Biochemist: The target is a DUF7683 domain-containing protein from Nocardiaceae: MNHMWYLEAFDRESALQVRDYAMPGLNTATLKKLLNLGDTVEIGGVKYPLEAGGYDIPPETLPSFAEYIDETFKLDDSQDYQVGFYDE

The starting antibody Fv, numbered sequentially along each chain, is: VH: QVQLVESGGGSVQPGRSLRLSCEASGFTFIIYSMHWVRQPPGKGLEWVSSINFPGSKIAYADSVKGRFTISRDNARNSLYLQMNSLRLEDTAFYYCAKGRGSRFVLGSGNSYWGQGTLVTVSS VL: QSVLTQPPSASGTPGQRVTISCSGSSSNIGASFVYWYQQLPGTAPKLLIYRDNRRASGVPDRFSGSRSGTSASLAISGLRSEDEADYYCAAWDSSLGIRYVFGTGTKVTVL

Predicted complex (target, then binder):
């Protein structure tokens, strides 16, 4: 059972996901550090594991995430980027 | 083992209401989007509704919008479909399905399906 | 409602290759990922292919998917009797708001 963080690319106009990139070397502790997150995500007054959330990647932080992608990655100015945690 | 068990189906007259439930086990419910898909007997699949975790984003097929309400109880690992103003064309097996992650709007497909519950709408 | 178009049937003998087309538009297949589901007789659908060409867990490598332009294709090589099922493509669509759309379905018969 493989779970990992993905860098997710969305078309800005349609909001549809157009691509994702596996980041097998990125763990939740590193994600927390890169995005300056707490230990949990709070939703409606309840705390959940960080894996329950999806997080916007600020443009200035994106190069740090690109280091974890083990394939060719090309930044596209028409897209927005997030990280999400998924089953394979 | 991932399990999704639908219940609440039955036979009703047009204009009446039914509430479907889906009880989930064998996975961490609170990190997955959940979905309803229906299939009229002998026909194809039709998406009905999706809800993200935690429940802040919801989408409906045009054919059910305004009549059906999807909801989830994250403490009970349960998904619901409230079906009001039922029509003949709502007759179908209704499947509960699990997404691959917490969001659905972003191209996530359904990774696992329950066995379905039959809703029959007839006069 | 908008749907993705598939041939209603396809057939082959054991060992043959069968392909199933899925025709969509720029607002669905042309913009985002395609998924494939297998529905064996009398059972619920199961995920077969995700993100255009990735096999779900436990799916044999004789199943493959591809996407080009506004169309997608599922290929079954080395056809076996247990592959007799209905197959559905699916994609998210943005043309009238965000919706998940299924293909019309293809019944595969093993002769």
């Amino acid at each position: 059972m493989n779970h990992m963080w993905y860098l997710e690319a969305f078309d800005r106009e349609s909001a549809l996901q157009v691509r994702d990139y596996a980041m097998p070397g990125l763990n939740t502790a590193t994600l927390k550090k890169l995005l300056n997150l707490g230990d949990t995500v709070e939703i409606g007054g309840v705390k959940y594991p960080l894996e329950a959330g999806g997080y916007d990647i600020p443009p200035e932080t994106l190069p740090s995430f690109a280091e974890y992608i083990d394939e060719t990655f090309k930044l596209d100015d028409s897209q927005d980027y997030q990280v999400g945690f998924y089953d394979e | 083992q991932v399990q999704l068990v639908e219940s609440g189906g039955g036979s009703v007259q047009p204009g009446r209401s039914l509430r479907l439930s889906c009880e989930a086990s064998g996975f961490t419910f609170i990190i997955y989007s959940m979905h309803w898909v229906r299939q009229p007997p002998g026909k194809g699949l039709e998406w009905v509704s999706s809800i993200n975790f935690p429940g802040s984003k919801i989408a409906y097929a045009d054919s059910v919008k305004g009549r059906f309400t999807i909801s989830r109880d994250n403490a009970r690992n349960s998904l619901y479909l409230q079906m009001n103003s039922l029509r003949l064309e709502d007759t179908a097996f209704y499947y509960c399905a699990k997404g691959r992650g917490s969001r659905f709007v972003l191209g996530s497909g359904n990774s696992y399906w329950g066995q379905g519950t039959l809703v029959t709408v007839s006069s | 409602q908008s749907v993705l178009t598939q041939p209603p049937s396809a057939s082959g003998t054991p060992g043959q290759r069968v392909t199933i087309s899925c025709s969509g538009s720029s607002s669905n297949i042309g913009a985002s990922f395609v998924y494939w589901y297998q529905q064996l007789p009398g059972t619920a659908p199961k995920l077969l292919i995700y993100r255009d060409n990735r096999r779900a867990s436990g799916v044999p490598d004789r199943f493959s998917g591809s996407r080009s332009g506004t169309s997608a294709s599922l290929a079954i090589s080395g056809l076996r009797s247990e592959d007799e099922a209905d197959y559905y493509c699916a994609a998210w669509d943005s043309s009238l708001g965000i919706r998940y759309v299924f293909g019309t379905g293809t019944k595969v018969t093993v002769l």

What is the site like?

Structural biologist: It combines acidic strand residues, including D20 and D87, with hydrophobic spots around L16, I43, Y48 and A52. All structures and binding outcomes here are computed estimates, and none has been measured.

Biochemist: Heavy L106 lies against target F10. After L106Q, is the antibody predicted to attach better?

Structural biologist: No, about as before. Glutamine keeps F10 and reaches target Q17, so leucine seems dispensable. The starting design remains the baseline.

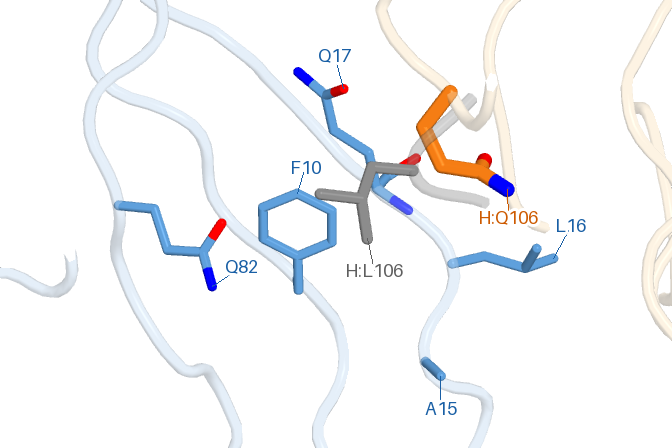
Heavy L106Q near target F10 and Q17, with the old side chain gray, the new one orange and target residues blue. Here and below, any dashes link polar atoms that lie close in one sampled model; the text goes by what most predictions agree on, which may be fewer bonds.

Biochemist: Heavy I31 contacts target A52. Does I31L impair predicted binding?

Structural biologist: No, it improves it, and this becomes the baseline. Leucine touches both E51 and A52, perhaps because branching farther from the backbone suits that helix.

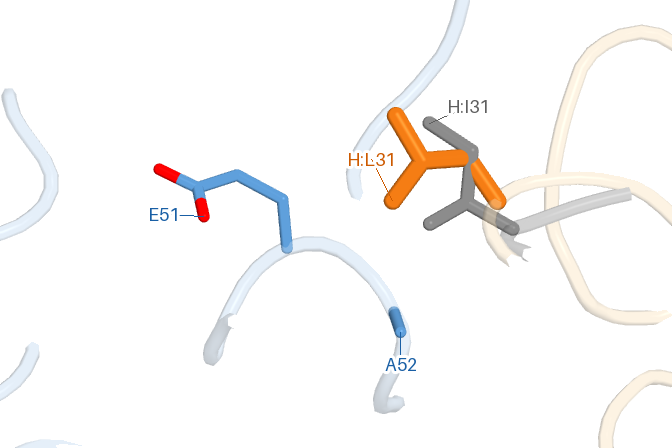
Heavy I31L beside target E51 and A52.

Biochemist: Heavy G101 grazes target F85 and Y86. What's the likely effect of G101M?

Structural biologist: A large predicted loss, with no reliable bound arrangement. There may be no room for a side chain.

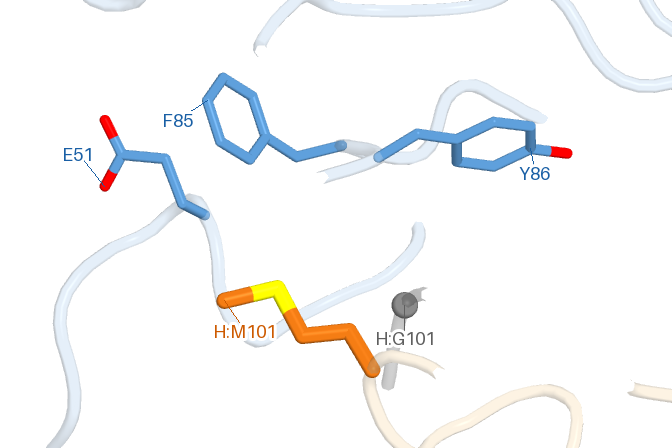
Heavy G101M with target E51, F85 and Y86.

Biochemist: Heavy F53 touches target I43, Y48 and A52; heavy R100 touches Y86 and hydrogen-bonds to D87's backbone. Would F53Y with R100T bind weaker or stronger?

Structural biologist: Weaker, the prediction says. The antibody shifts. Tyrosine keeps I43 and bonds to target G44's backbone but leaves Y48 and A52. Threonine makes no lasting contact, and heavy K98 loses its salt bridge to D87. Either replacement could be responsible.

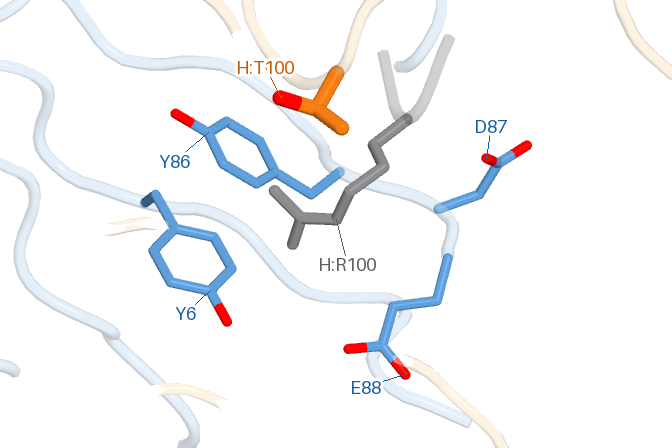
Heavy R100T with target Y86, D87 and E88.

Biochemist: Light I98 contacts target L16. Would light I98L with heavy F53Y, at that same hydrophobic patch as before, mature affinity?

Structural biologist: No, predicted affinity erodes, and no dependable pose emerges. Tyrosine is common to both paired designs, casting suspicion on its hydroxyl, though it isn't tested alone.

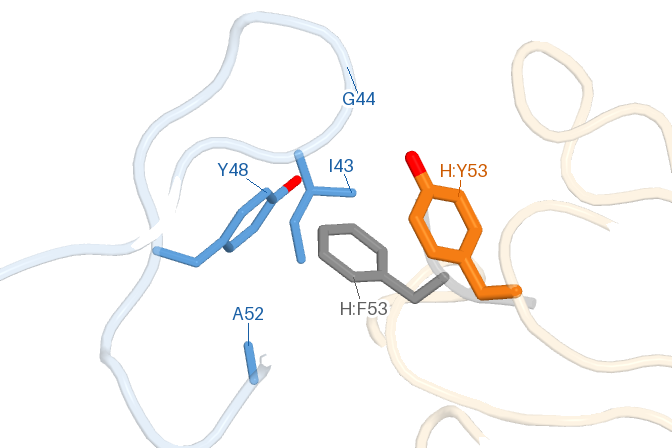
Heavy F53Y with target I43, G44, Y48 and A52.

Biochemist: Light S32 has no persistent contact in the baseline. Does S32R attach better?

Structural biologist: No, about the same in the model. Arginine bonds to target Q17's backbone and touches V18, without evident benefit. The baseline stays.

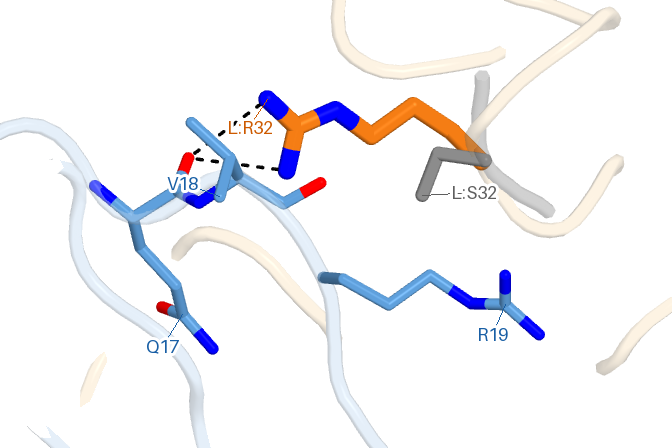
Light S32R near target Q17, V18 and R19, with the old binder overlaid on the new pose.

Biochemist: Light S94 rests on target L16. Does S94T impair binding?

Structural biologist: No, predicted binding is intact. Threonine keeps that contact, and its extra methyl apparently adds little, so we keep serine.

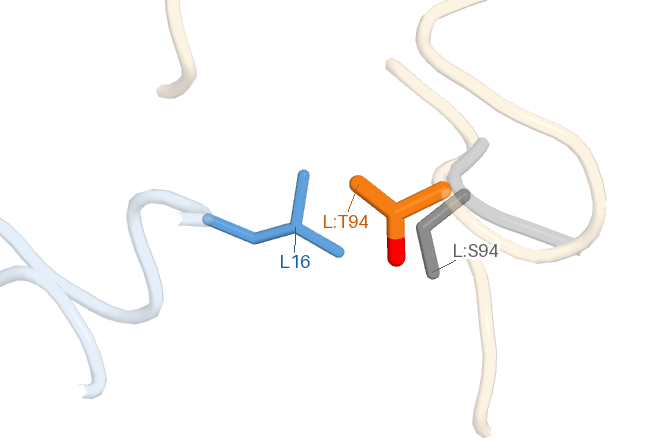
Light S94T beside target L16, with the old binder overlaid on the new pose.

Biochemist: Heavy P54 meets target I43. What should P54T do?

Structural biologist: No real change is predicted. Threonine touches I43 and Y48, suggesting the proline ring isn't essential, but the baseline stands.

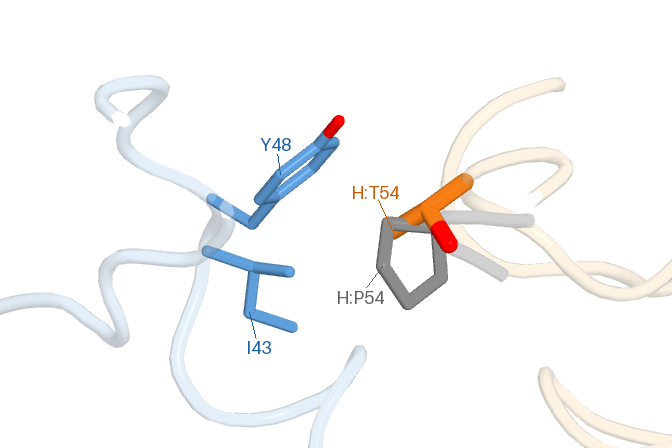
Heavy P54T with target I43 and Y48.

Biochemist: Back to light I98, against target L16. Would I98V be weaker or stronger?

Structural biologist: Probably neither; they're modelled as roughly equal. The shorter valine loses steady contact with L16, which suggests that contact matters little. Isoleucine stays.

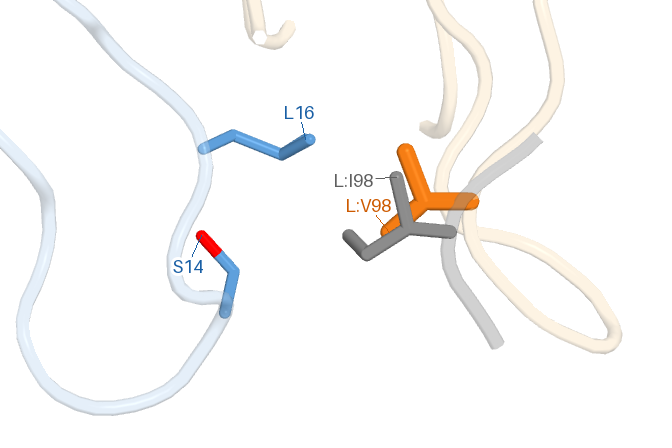
Light I98V near target S14 and L16.

Biochemist: Would valine at heavy G101, just brushing target F85 and Y86, be an affinity-maturing replacement?

Structural biologist: No, predicted affinity drops sharply, again without a credible pose. Taken with methionine, that suggests the loop needs glycine's small size or backbone freedom.

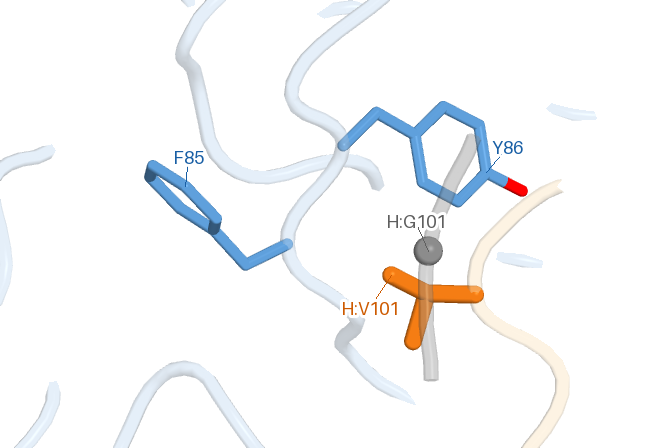
Heavy G101V with target F85 and Y86.

Biochemist: Heavy L31 touches target E51 and A52; heavy R103 forms a salt bridge with E8 and bonds to Q82. Does L31H with R103N attach better?

Structural biologist: No, less well by prediction. Histidine keeps both contacts, while asparagine only skims target Q82 and Y86. Heavy S102 also loses its bond to A52's backbone. Losing arginine's reach may matter, but the replacements can't be separated.

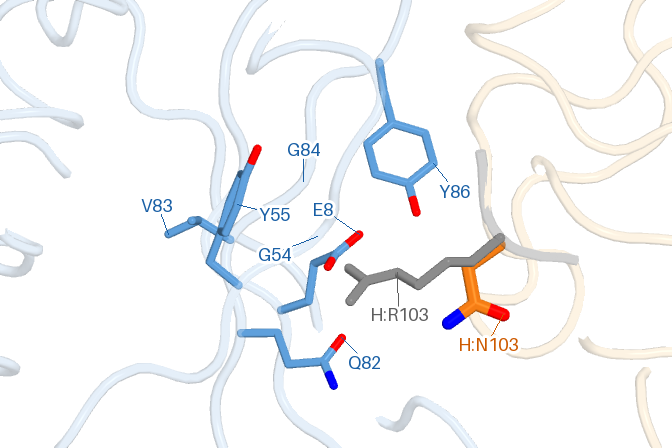
Heavy R103N with target E8, Q82 and Y86.

Biochemist: Light R54 has no stable target contact. Does R54K impair binding?

Structural biologist: No, it's computed to hold. Lysine keeps the charge and likewise stays unengaged. The baseline is unchanged.

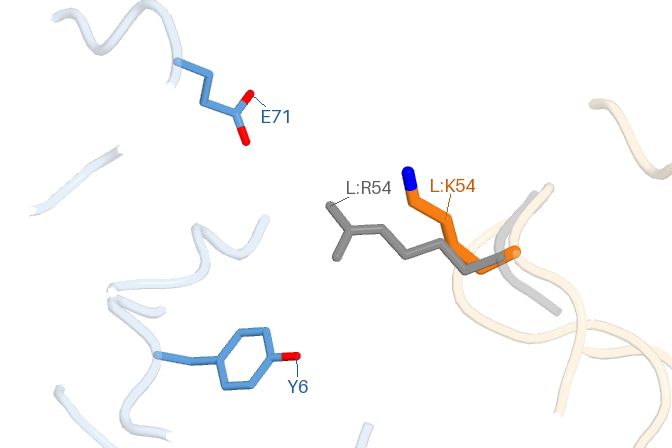
Light R54K with target Y6 and E71.

Biochemist: What's the likely effect of heavy F53M alone, replacing the ring against target I43, Y48 and A52?

Structural biologist: A predicted loss. Methionine retains Y48 and A52 but misses I43. A flexible chain probably spans this patch less well than a flat ring.

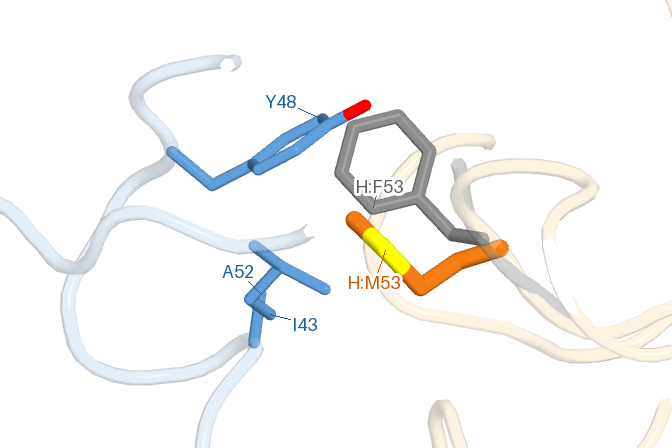
Heavy F53M with target I43, Y48 and A52, the old binder overlaid on the new pose.

Biochemist: Heavy F104 makes no steady contact, and heavy L106 now touches target Q17. Would F104N with L106Q be weaker or stronger?

Structural biologist: Much stronger, by prediction, and both enter the baseline. Asparagine settles against target F10 and glutamine bonds to A15's backbone, although heavy R103 loses its bridge to E8. L106Q alone was neutral earlier, so I infer that N104, or the combination, seats the loop better against this partly polar surface.

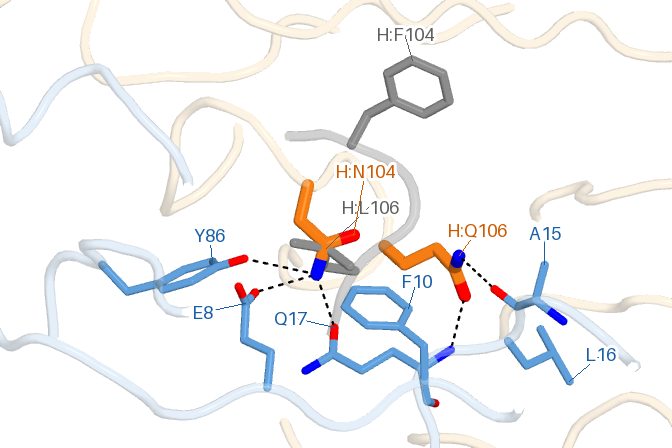
Heavy F104N and L106Q with target E8, F10, A15, Q17 and Y86.

Biochemist: In this baseline, light S32 touches target L16 and bonds to Q17's backbone. Would S32W mature affinity?

Structural biologist: No, predicted affinity falls steeply. Tryptophan keeps L16 but loses the hydrogen bond, and heavy Q106 loses its bond to A15. Arginine was tolerated earlier and bonded to Q17, so rigid bulk is a likelier problem than length.

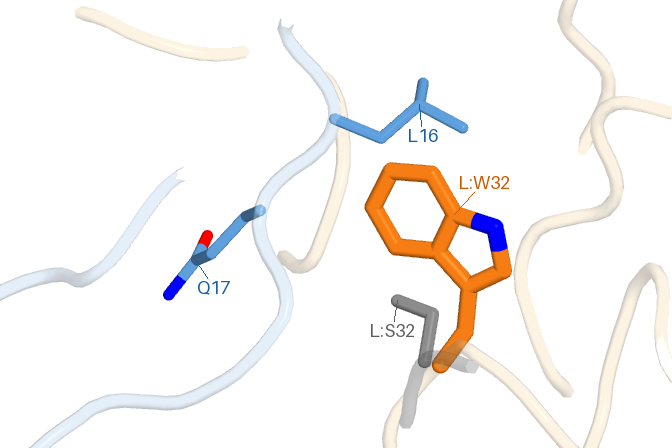
Light S32W beside target L16 and Q17.

Biochemist: Heavy Y32 bonds to target H3 and D87, and heavy S102 to A52's backbone. Does Y32Q with S102M attach better?

Structural biologist: No, far less well in the model. Glutamine hardly reaches D87, and methionine touches target E51 and A52 without the hydrogen bond. Both give up polar anchors, so either may explain it.

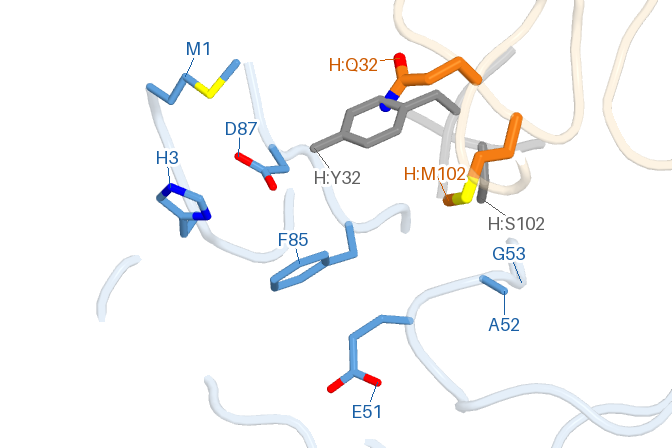
Heavy Y32Q and S102M with target H3, E51, A52 and D87.

Biochemist: Heavy F53 still spans target I43, Y48 and A52, while light D93 grazes L16. Do F53L and D93E together impair binding?

Structural biologist: Yes, predicted binding is severely impaired. Leucine loses A52, and glutamate remains marginal at L16. That fits a preference for phenylalanine, though D93E may contribute.

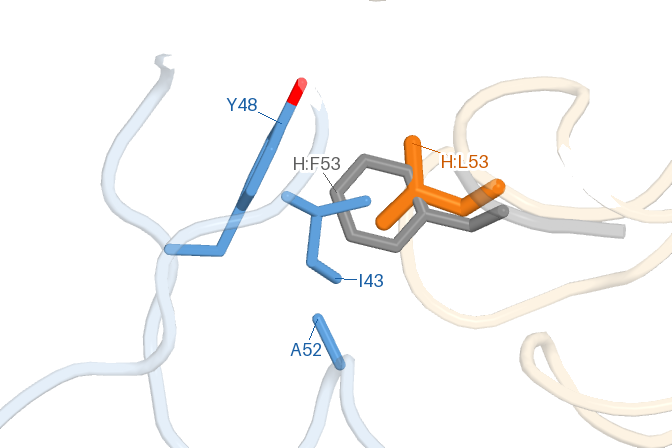
Heavy F53L with target I43, Y48 and A52.

Biochemist: Heavy V105 has no lasting contact; light F33 lies against target Q17, R19 and D20. What's the likely effect of V105F with F33Y?

Structural biologist: A predicted gain, and both carry forward. Tyrosine keeps R19 and bonds to D20's side chain and backbone, while heavy N104's backbone gains a bond to target Y86. F105 stays unengaged. The new hydroxyl is a plausible cause, but F105 could shape the loop.

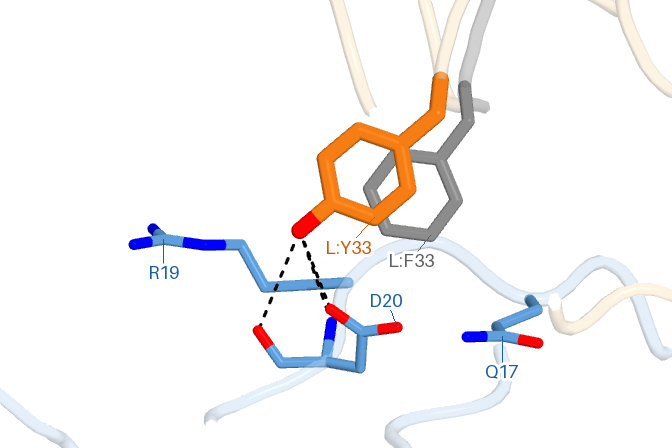
Light F33Y with target Q17, R19 and D20.

Biochemist: Which design is best overall?

Structural biologist: That last one, with heavy I31L, F104N, V105F and L106Q, plus light F33Y. It is predicted to bind far better than the start, with a confidently modelled interface: VH: QVQLVESGGGSVQPGRSLRLSCEASGFTFILYSMHWVRQPPGKGLEWVSSINFPGSKIAYADSVKGRFTISRDNARNSLYLQMNSLRLEDTAFYYCAKGRGSRNFQGSGNSYWGQGTLVTVSS VL: QSVLTQPPSASGTPGQRVTISCSGSSSNIGASYVYWYQQLPGTAPKLLIYRDNRRASGVPDRFSGSRSGTSASLAISGLRSEDEADYYCAAWDSSLGIRYVFGTGTKVTVL

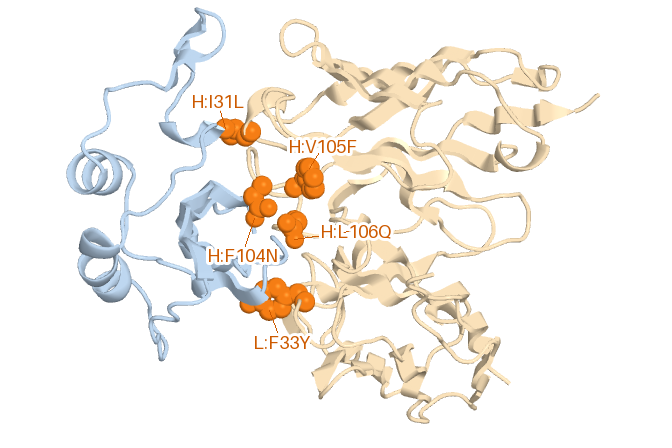
The final complex, with the target pale blue, the binder pale orange and the changed side chains as orange spheres.

Biochemist: So what does this target want?

Structural biologist: The predictions favor hydrophobic contact on one side: heavy L31 against target E51 and A52, and heavy F53 across I43, Y48 and A52.

Elsewhere they favor well-placed polar groups. Heavy Y32, K98 and R100 hold target D87, and heavy S102 bonds to A52's backbone. Heavy N104 bonds to target E8, Q17 and Y86, and heavy Q106 to the backbone of A15 and Q17. Light S32 also bonds to Q17's backbone, while light Y33 and R51 engage target D20. Several of these preferences rest on paired replacements, so individual credit is uncertain.

They argue for keeping glycine at heavy 101, and against tryptophan at light 32 or exchanging heavy F53 for methionine, and probably for leucine or tyrosine. The modest replacements at heavy 54 and light 54, 94 and 98 offer no predicted advantage.